The target was a DNA alkylation repair protein from Alistipes.

Target sequence: MNDTALMIRLLGRLKKEMNGAVAEAMQRRGLNYPLNYGVSVPTIRSIAGEYGTSHSLAMLLYRQQVRELKLAAAFVDDPQQVTPDQMRLWADGFANTELVEQVVYNLFRKAPGAERVALEWLDSPKPLLRYAGLLTAASTVRPEMEQTMRQAFFDRIDQLVFREIDSSAVLRGIVTALRQLARTGLSMRRMVEDRIAVYGAAAESLPQQVAEELRWQLEYLDLAG

Starting binder sequence: DLKESLEILYEILKNQGNTDNPETRFVRRLFLLLIKDFLEDNGGDDDDDDDDEKFKEFLKLMDEFYDIFFDDDDNPDSEIKDLFLAFLSFVQ

Backbone model:
């Protein structure tokens, strides 16, 4: 059965689970898609999981201007076949935080070379690409990474923290990335703690806010043990 | 000739005017994709039995496509539904 036939069958299954009220609520929350059937993410994952792993099907599904097919693409793709060019191509379609989160969490963070694309996205003028870069960095930047590359990530995060942020998603991404980096080893924890001190002493309110949130989250993690 | 008829249908669908309805745009693009995939599969195969099986698979897929979008008593005249029904009439 070719990929188009698989997509038609998948689509028929998804439409039976559509929920217009959910789709409308998502649009009111700014989670916009050209076409949204309102199917829950767990339902999309369950249905897509019946198709196993297929890179060619994923590429076909993601090209469609339909929420449920783009999300299904992230569930059926093979991370080992994802290339930096594919990541850039799919990122052209990032129009809301749900799509970014689902594609990065389920696919891009697992892809070879994802860390280099993430660094590129941190320099993007588009907040959703900076958000995607931060979420990807949270999973890919590690103490074993080449020092110049590791330093480039921390430098970019510093630049974002001291810049006027135009997106709550980027703020959440900064906190997520630094928290996860702090969990990867003692040297990384120290680098994050040093930044908490610098940010907390800054005159600007955004670095202070980041410092307070990180301080609380790291203390909480230490108490949980 | 079936191939010629599908090429004509493809061009008619491709040249339809724009619409503000996102589902109509998606359905048109999907219909175009179904036709294109079938036409490309015919391009180098000399096996007549294989051609019959490909056409039967295509018709089954077109029936599934119809059931997803057009088999609804509450819905809707559309130019795409009319073109689809004209195609079905041709293949009888």
């Amino acid at each position: 059965m070719n990929d188009t036939a698989l997509m038609i069958r998948l689509l028929g299954r998804l439409k039976k689970e559509m929920n217009g009220a959910v789709a409308e609520a998502m649009q009111r929350r700014g989670l916009n898609y050209p076409l949204n059937y309102g199917v829950s993410v767990p339902t999309i994952r369950s249905i897509a999981g019946e198709y196993g792993t297929s890179h060619s099907l994923a590429m076909l599904l993601y090209r469609q201007q339909v929420r449920e097919l783009k999300l299904a693409a992230a569930f059926v793709d093979d991370p080992q076949q994802v290339t930096p060019d594919q990541m850039r191509l799919w990122a052209d379609g990032f129009a809301n935080t749900e799509l970014v989160e689902q594609v990065v969490y389920n696919l891009f963070r697992k892809a070879p070379g994802a860390e280099r694309v993430a660094l590129e996205w941190l320099d993007s003028p588009k907040p959703l690409l900076r958000y995607a870069g931060l979420l990807t960095a949270a999973s890919t930047v590690r103490p074993e990474m080449e020092q110049t590359m590791r330093q480039a990530f921390f430098d970019r995060i510093d630049q974002l923290v001291f810049r006027e942020i135009d997106s709550s998603a980027v703020l959440r991404g900064i906190v997520t990335a630094l928290r996860q980096l702090a969990r990867t080893g003692l040297s990384m924890r120290r680098m994050v703690e040093d930044r908490i001190a610098v940010y907390g002493a800054a005159a600007e309110s955004l670095p202070q806010q980041v410092a307070e949130e990180l301080r609380w989250q790291l203390e909480y993690l230490d108490l949980a043990g | 000739d079936l191939k010629e008829s599908l090429e004509i249908l493809y061009e008619i669908l491709k040249n339809q005017g724009n619409t503000d309805n996102p589902e109509t745009r998606f359905v048109r693009r999907l219909f175009l994709l179904l036709i294109k995939d079938f036409l490309e599969d015919n391009g180098g195969d000399d096996d007549d039995d294989d051609d019959d099986e490909k056409f039967k698979e295509f018709l089954k897929l077109m029936d599934e496509f119809y059931d997803i979008f057009f088999d609804d008593d509450d819905n809707p005249d559309s130019e795409i539904k009319d073109l689809f029904l004209a195609f079905l009439s041709f293949v009888q």

All structures and binding effects described here were inferred by computation, and none was observed experimentally.

## Trial 1: F26L, E64D, I68A

Binder Phe26, on helix 2, lay against target Leu11, Leu35, Gln64, Val66 and Leu69. On helix 3, Ile68 contacted target Ile8 and Gly12, while Glu64 grazed Ile8. Owing to these replacements, the complex was predicted to weaken, and the starting design remained the reference. Leu26 reached only target Val66, Asp64 formed a salt bridge with target Arg9, and Ala68 made a backbone hydrogen bond to target Lys15. The lost nonpolar packing probably outweighed these polar gains.

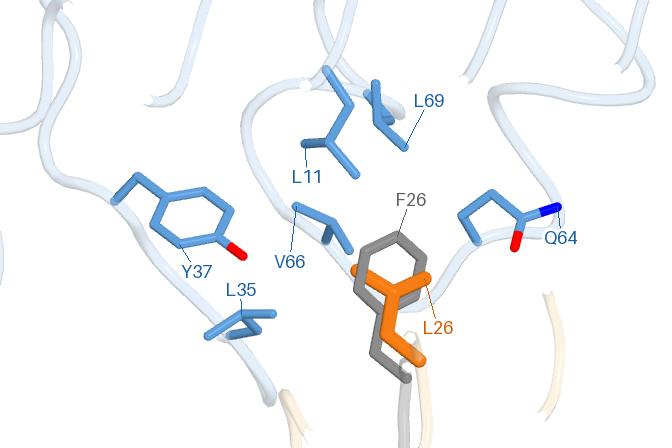
F26L beside target Leu11, Leu35 and Val66, with the old side chain gray, the new one orange and target residues blue. Dashes in these pictures mark polar contacts in a single prediction; the text goes by what most predictions agree on, which may be fewer bonds.

## Trial 2: G44A, I68A, D74K

Binder Ile68 was again shortened, alongside two loop residues without steady target contacts. Once this variant was considered, binding was expected to fall far below the reference. Ala68 again exchanged its packing on target Ile8 and Gly12 for a backbone hydrogen bond. Alanine was probably too small to cover this surface, although the loop replacements may have contributed.

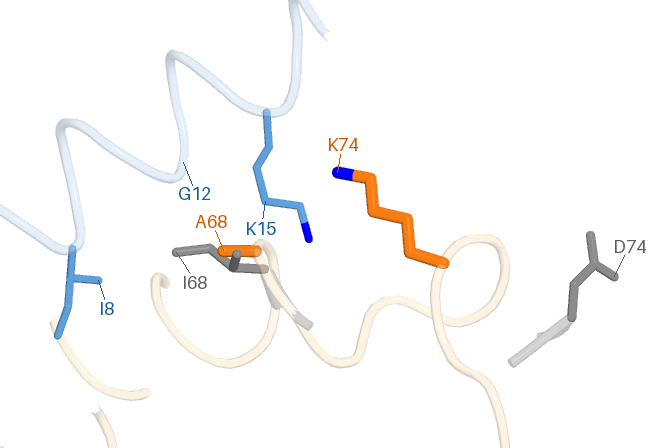
I68A and D74K, with target Ile8, Gly12 and Lys15.

## Trial 3: F26V, D37N, F69D

Besides Phe26, this trial replaced binder Asp37, which hydrogen-bonded to target Thr4, and Phe69, which rested on target Leu11. Notably, the combination was expected to weaken the complex greatly. No reliable binding arrangement emerged. Placing a carboxylate against leucine was a plausible, but unisolated, cause.

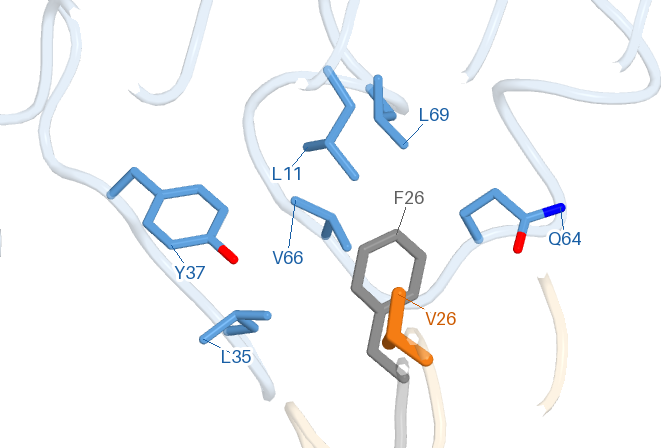
F26V near target Leu11, Leu35 and Val66.

## Trial 4: F26E, E64D, I68S

The binder's Phe26, Glu64 and Ile68 were revisited, covering the target patch around Val66 and the helix bearing Ile8. The replacements were predicted to weaken binding severely. The binder could not be placed with confidence, perhaps because two hydrophobic contact residues had become polar together.

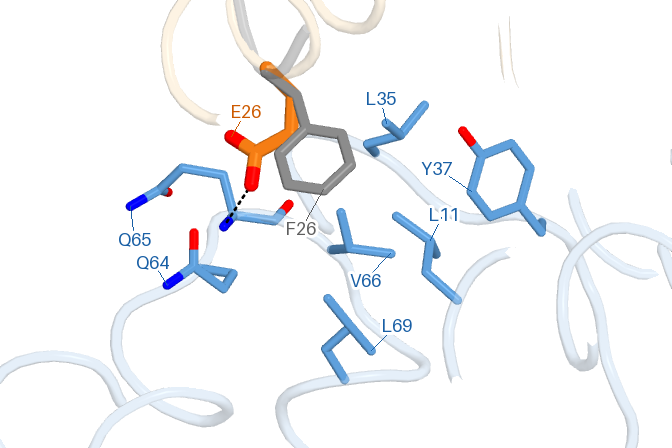
F26E near target Leu11, Gln64 and Val66.

## Trial 5: F26K, D41E, F69L

Both binder phenylalanines contacted target Leu11, whereas Asp41 only brushed target Asn2. Owing to their replacement, the modelled complex weakened sharply. Its geometry was uncertain, but lysine, like glutamate, seemed poorly suited to the largely nonpolar surroundings of position 26.

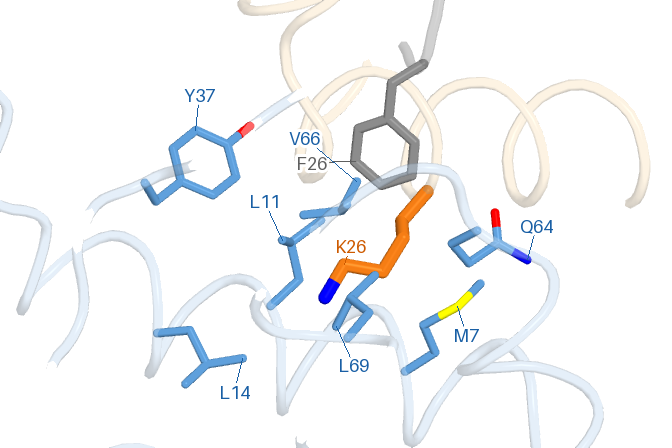
F26K overlaid on the reference pose, with target Leu11, Val66 and Leu69.

## Trial 6: P22W, E23L, F69I

Binder Pro22 touched target Pro34, and Phe69 touched target Leu11. Glu23 formed a salt bridge with target Lys15, hydrogen-bonded to Tyr37, and lay against Leu35 and Tyr37. For this variant, binding was expected to decrease greatly relative to the reference. No dependable pose was found. Leucine could supply neither of the glutamate's polar bonds, which may explain part of the loss.

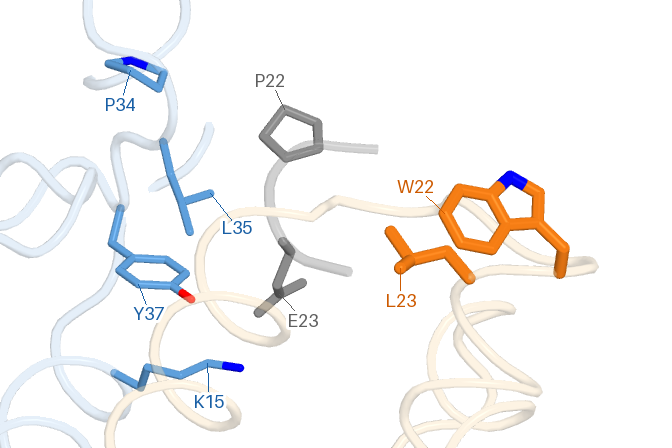
E23L and P22W overlaid on the reference pose, with target Lys15, Pro34 and Tyr37.

## Trial 7: L30E, D37L, F65N

Binder Leu30 packed against target Ile8, Phe65 lightly touched it, and Asp37 bonded to target Thr4. These replacements were expected to leave the complex much weaker. The binder's placement was unresolved. Each replacement reversed the polarity of its site, probably mismatching the surface opposite.

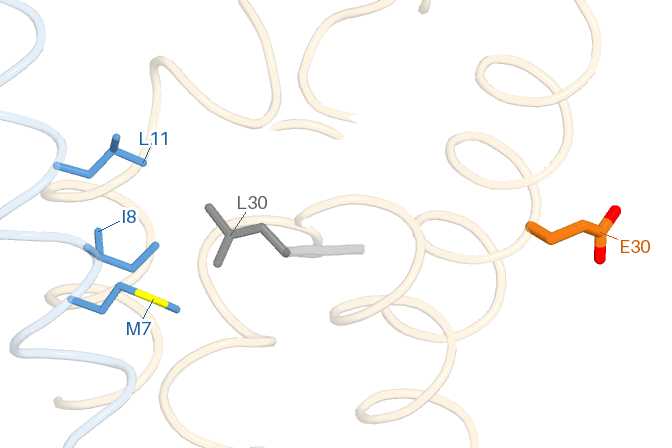
L30E overlaid on the reference pose, with target Met7, Ile8 and Leu11.

## Trial 8: F26V, L30M, D41Q

This trial altered binder Phe26 in its broad patch, Leu30 against target Ile8, and Asp41 near target Asn2. The replacements had little effect on predicted binding and were not retained. Val26 kept target Leu35 and Val66, Met30 reached target Met7 and Leu11, and binder Phe65 settled onto target Ile8. Methionine may have covered surface vacated by the ring, and valine alone seemed unlikely to explain trial 3.

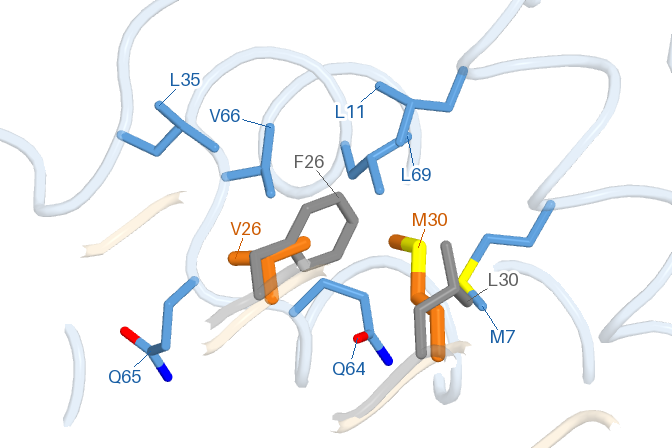
F26V and L30M, with target Met7, Leu11, Leu35 and Val66.

## Trial 9: L9I, T24P, D71K

These binder positions, on helices 1, 2 and 3 respectively, had no persistent target contacts. Owing to the replacements, the complex was predicted to weaken. The new residues made no such contacts either, leaving the result unexplained, although proline may have disturbed helix 2.

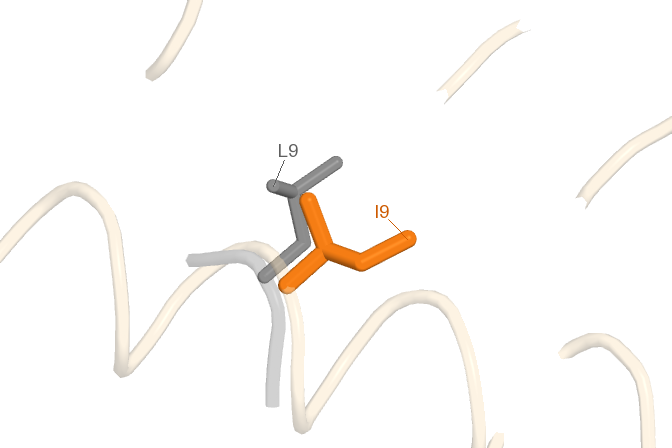
L9I, with no target residue near enough to draw.

## Trial 10: P22L, E23P, E64D

Binder Pro22 met target Pro34, Glu23 bonded to target Lys15 and Tyr37, and Glu64 skimmed target Ile8. Once these were replaced, binding was expected to drop far below the reference. No credible pose resulted. As in trial 6, loss of the Glu23 carboxylate was a possible cause, inseparable from the change at position 22.

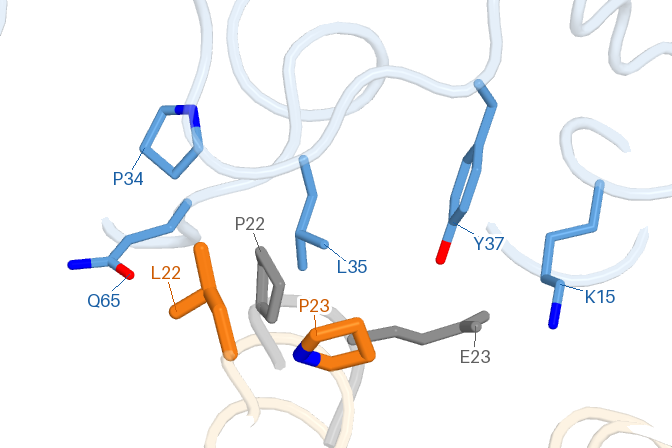
E23P and P22L, with target Lys15, Pro34 and Tyr37.

## Trial 11: E57N, L61T, L88V

Of these binder residues, only Leu61, on helix 3, steadily contacted the target, at Ala5 and Ile8. Notably, the replacements were expected to strengthen the complex, and all three were carried into a new reference. Thr61 kept both contacts, presumably through its methyl group, while Asn57 and Val88 made none. The contacts at these positions did not explain the gain.

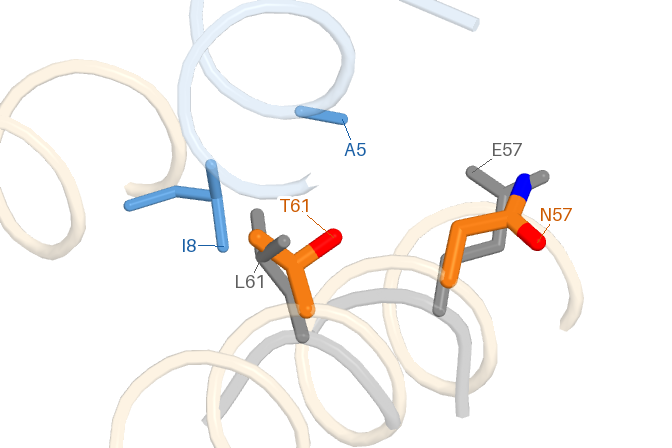
L61T and E57N, with target Ala5 and Ile8.

## Trial 12: F26A, D41S, F69W

Binder Phe26 still occupied its patch, Phe69 lay on target Leu11, and Asp41 had no steady partner. The replacements weakened predicted binding. Ala26 hardly reached target Leu35 and Val66, Trp69 shifted onto target Lys15, and binder Glu23 lost its salt bridge to that lysine. Alanine probably left the patch underfilled, while tryptophan may have disrupted the ion pair.

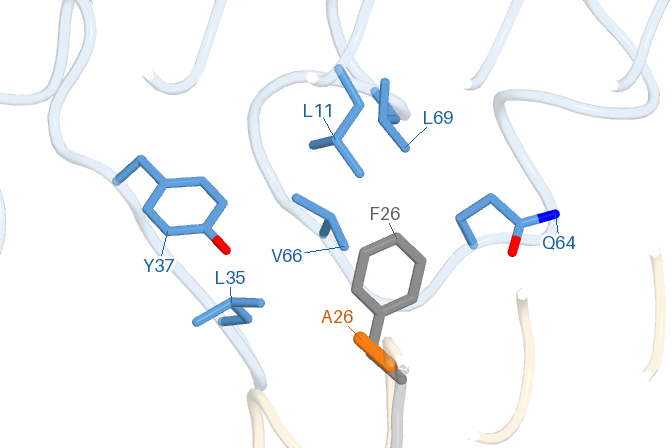
F26A near target Leu11, Leu35 and Val66.

## Trial 13: L33M, L34F, E64R

Binder Leu33 and Leu34 contacted target Thr4, with Leu34 also on Ile8. In this reference, Glu64 formed a salt bridge with target Arg9. Owing to the replacements, the complex was predicted to weaken greatly. No trustworthy pose was obtained, though repulsion between the two arginines and crowding by phenylalanine were both plausible.

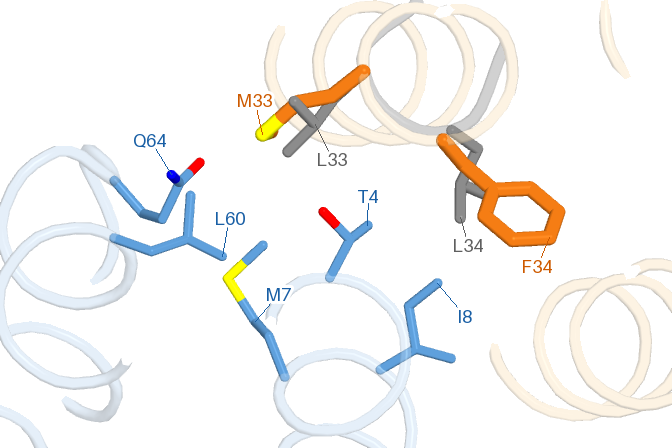
L33M and L34F, with target Thr4, Met7 and Ile8.

## Trial 14: I8K, F26L, S78D

Binder Ile8 and Ser78, on helices 1 and 4, lacked steady target contacts, whereas Phe26 spanned the patch from target Leu11 to Val66. With this variant, binding was expected to increase, and it became the reference. Leu26 packed against target Leu35 and Val66. Binder Pro22 gained target Leu35, and binder Arg29 hydrogen-bonded to target Gln64 despite approaching the like-charged Arg63, while Leu33 and Leu34 left target Thr4. Helix 2 may have reseated favorably, but F26L had also appeared in the weaker trial 1 and could not be credited alone.

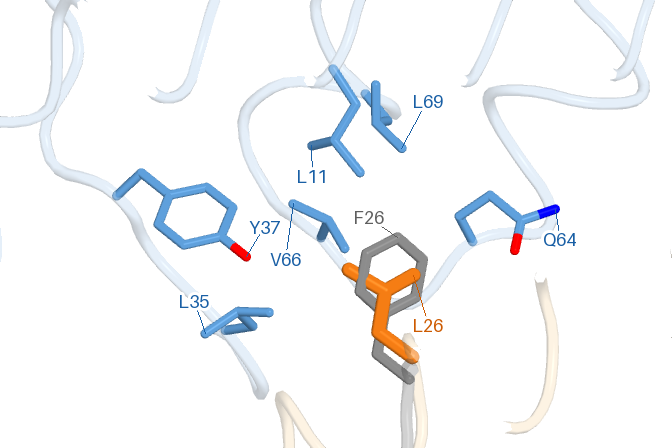
F26L near target Leu11, Leu35, Gln64 and Val66.

## Trial 15: P22V, E64M, I68T

Binder Pro22 now touched target Pro34 and Leu35, and Glu64 paired with target Arg9. Ile68 covered target Ile8 and Gly12, its backbone bonding to Lys15. These replacements were expected to weaken the complex considerably. Val22 lost target Leu35, Met64 touched Arg9 without a salt bridge, and Thr68 lost target Ile8, as did binder Thr61. Reduced packing and the missing ion pair probably acted together.

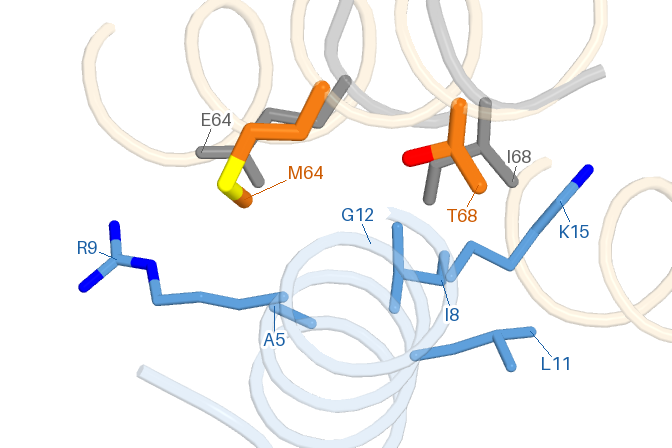
I68T and E64M, with target Ile8, Arg9, Gly12 and Lys15.

## Trial 16: E23L, R29W, F69H

Binder Glu23 bonded to target Lys15 and Tyr37, Arg29 bonded to target Gln64, and Phe69 covered target Leu11. The replacements greatly weakened predicted binding. Leu23 retained only target Leu35, while Trp29 and His69 merely grazed target Arg63 and Leu11, respectively. Any relief of charge repulsion was apparently outweighed by lost polar bonds and packing.

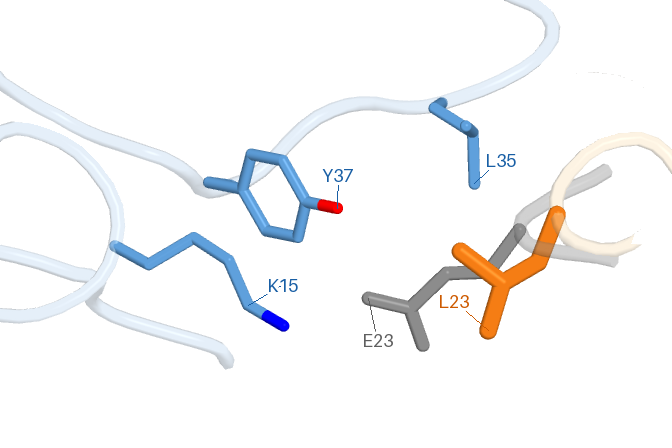
E23L, with target Lys15, Leu35 and Tyr37.

## Trial 17: E23D, D37S, I68R

Binder Glu23 engaged target Lys15 and Tyr37, Asp37 hydrogen-bonded to target Asn2 and Thr4, and Ile68 lay over target Ile8 and Gly12. Owing to their replacement, the modelled complex became far weaker. No pose could be assigned reliably. Aspartate may have been too short to reach its partners, and arginine brought positive charge near target Lys15.

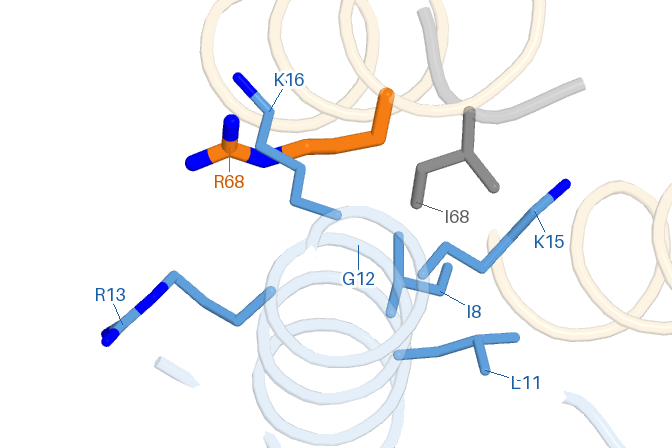
I68R, with target Ile8, Gly12, Arg13 and Lys15.

## Trial 18: D41E, K54V, I68V

Binder Asp41 lightly touched target Asn2, Lys54 had no steady partner, and Ile68 covered target Ile8 and Gly12. Once this variant was considered, binding was expected to stay roughly level, and the reference was kept. Glu41 hydrogen-bonded to target Asn2, while Val68 moved onto target Leu11 and retained the backbone bond to Lys15. Binder Glu23 lost target Leu35 and Thr61 lost target Ile8, so gains and losses possibly cancelled.

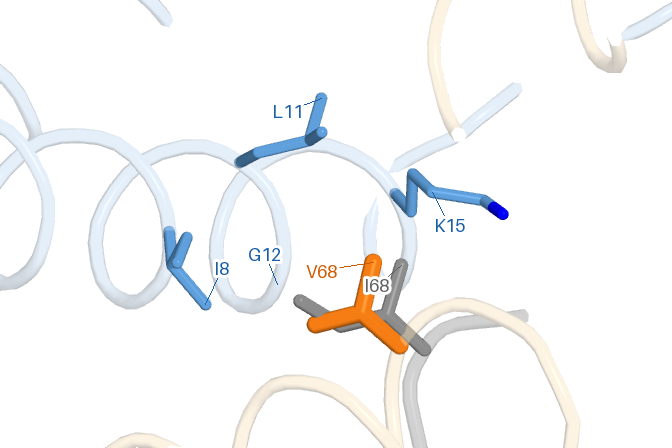
I68V, with target Ile8, Leu11, Gly12 and Lys15.

## The final design and the target's preferences

The best design was that of trial 14, carrying I8K, F26L, E57N, L61T, S78D and L88V. Its interface was modelled with confidence, and it was predicted to bind far better than the starting design.

Final binder sequence: DLKESLEKLYEILKNQGNTDNPETRLVRRLFLLLIKDFLEDNGGDDDDDDDDEKFKNFLKTMDEFYDIFFDDDDNPDDEIKDLFLAFVSFVQ

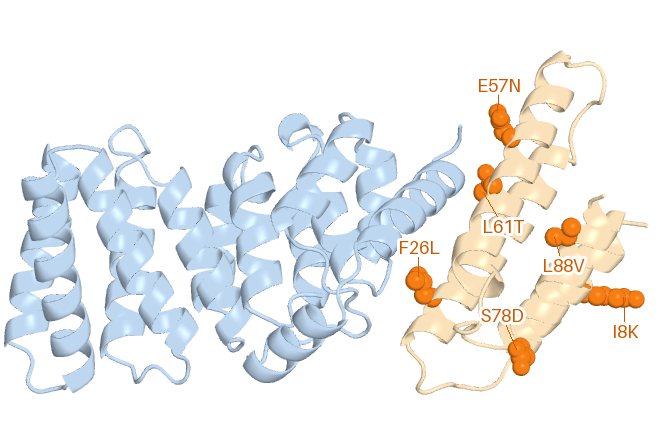
The final complex, with the target pale blue, the binder pale orange and side chains that differ from the start shown as orange spheres.

Because replacements always came in groups, preferences at single positions remained inferences. The predictions favored nonpolar coverage of target Met7, Ile8, Leu11 and Gly12 by binder Leu30, Leu34, Phe65, Ile68 and Phe69, with Thr61 over target Ala5 and Ile8. They also favored Pro22 against target Pro34 and Leu35, and a hydrophobic residue at binder position 26 against target Leu35 and Val66, where leucine sufficed. Valine appeared tolerable at 26 and 68, and methionine at 30, but every variant replacing Phe69 fared worse.

Around this core, the predictions favored binder Glu23 for target Lys15 and Tyr37, Glu64 for target Arg9, Asp37 for target Asn2 and Thr4, and Arg29 for target Gln64. They disfavored combinations that replaced Glu23 or Asp37, put charge at positions 26, 30, 68 or 69, shrank 26 or 68 to alanine, made 68 polar, or set arginine opposite target Arg9.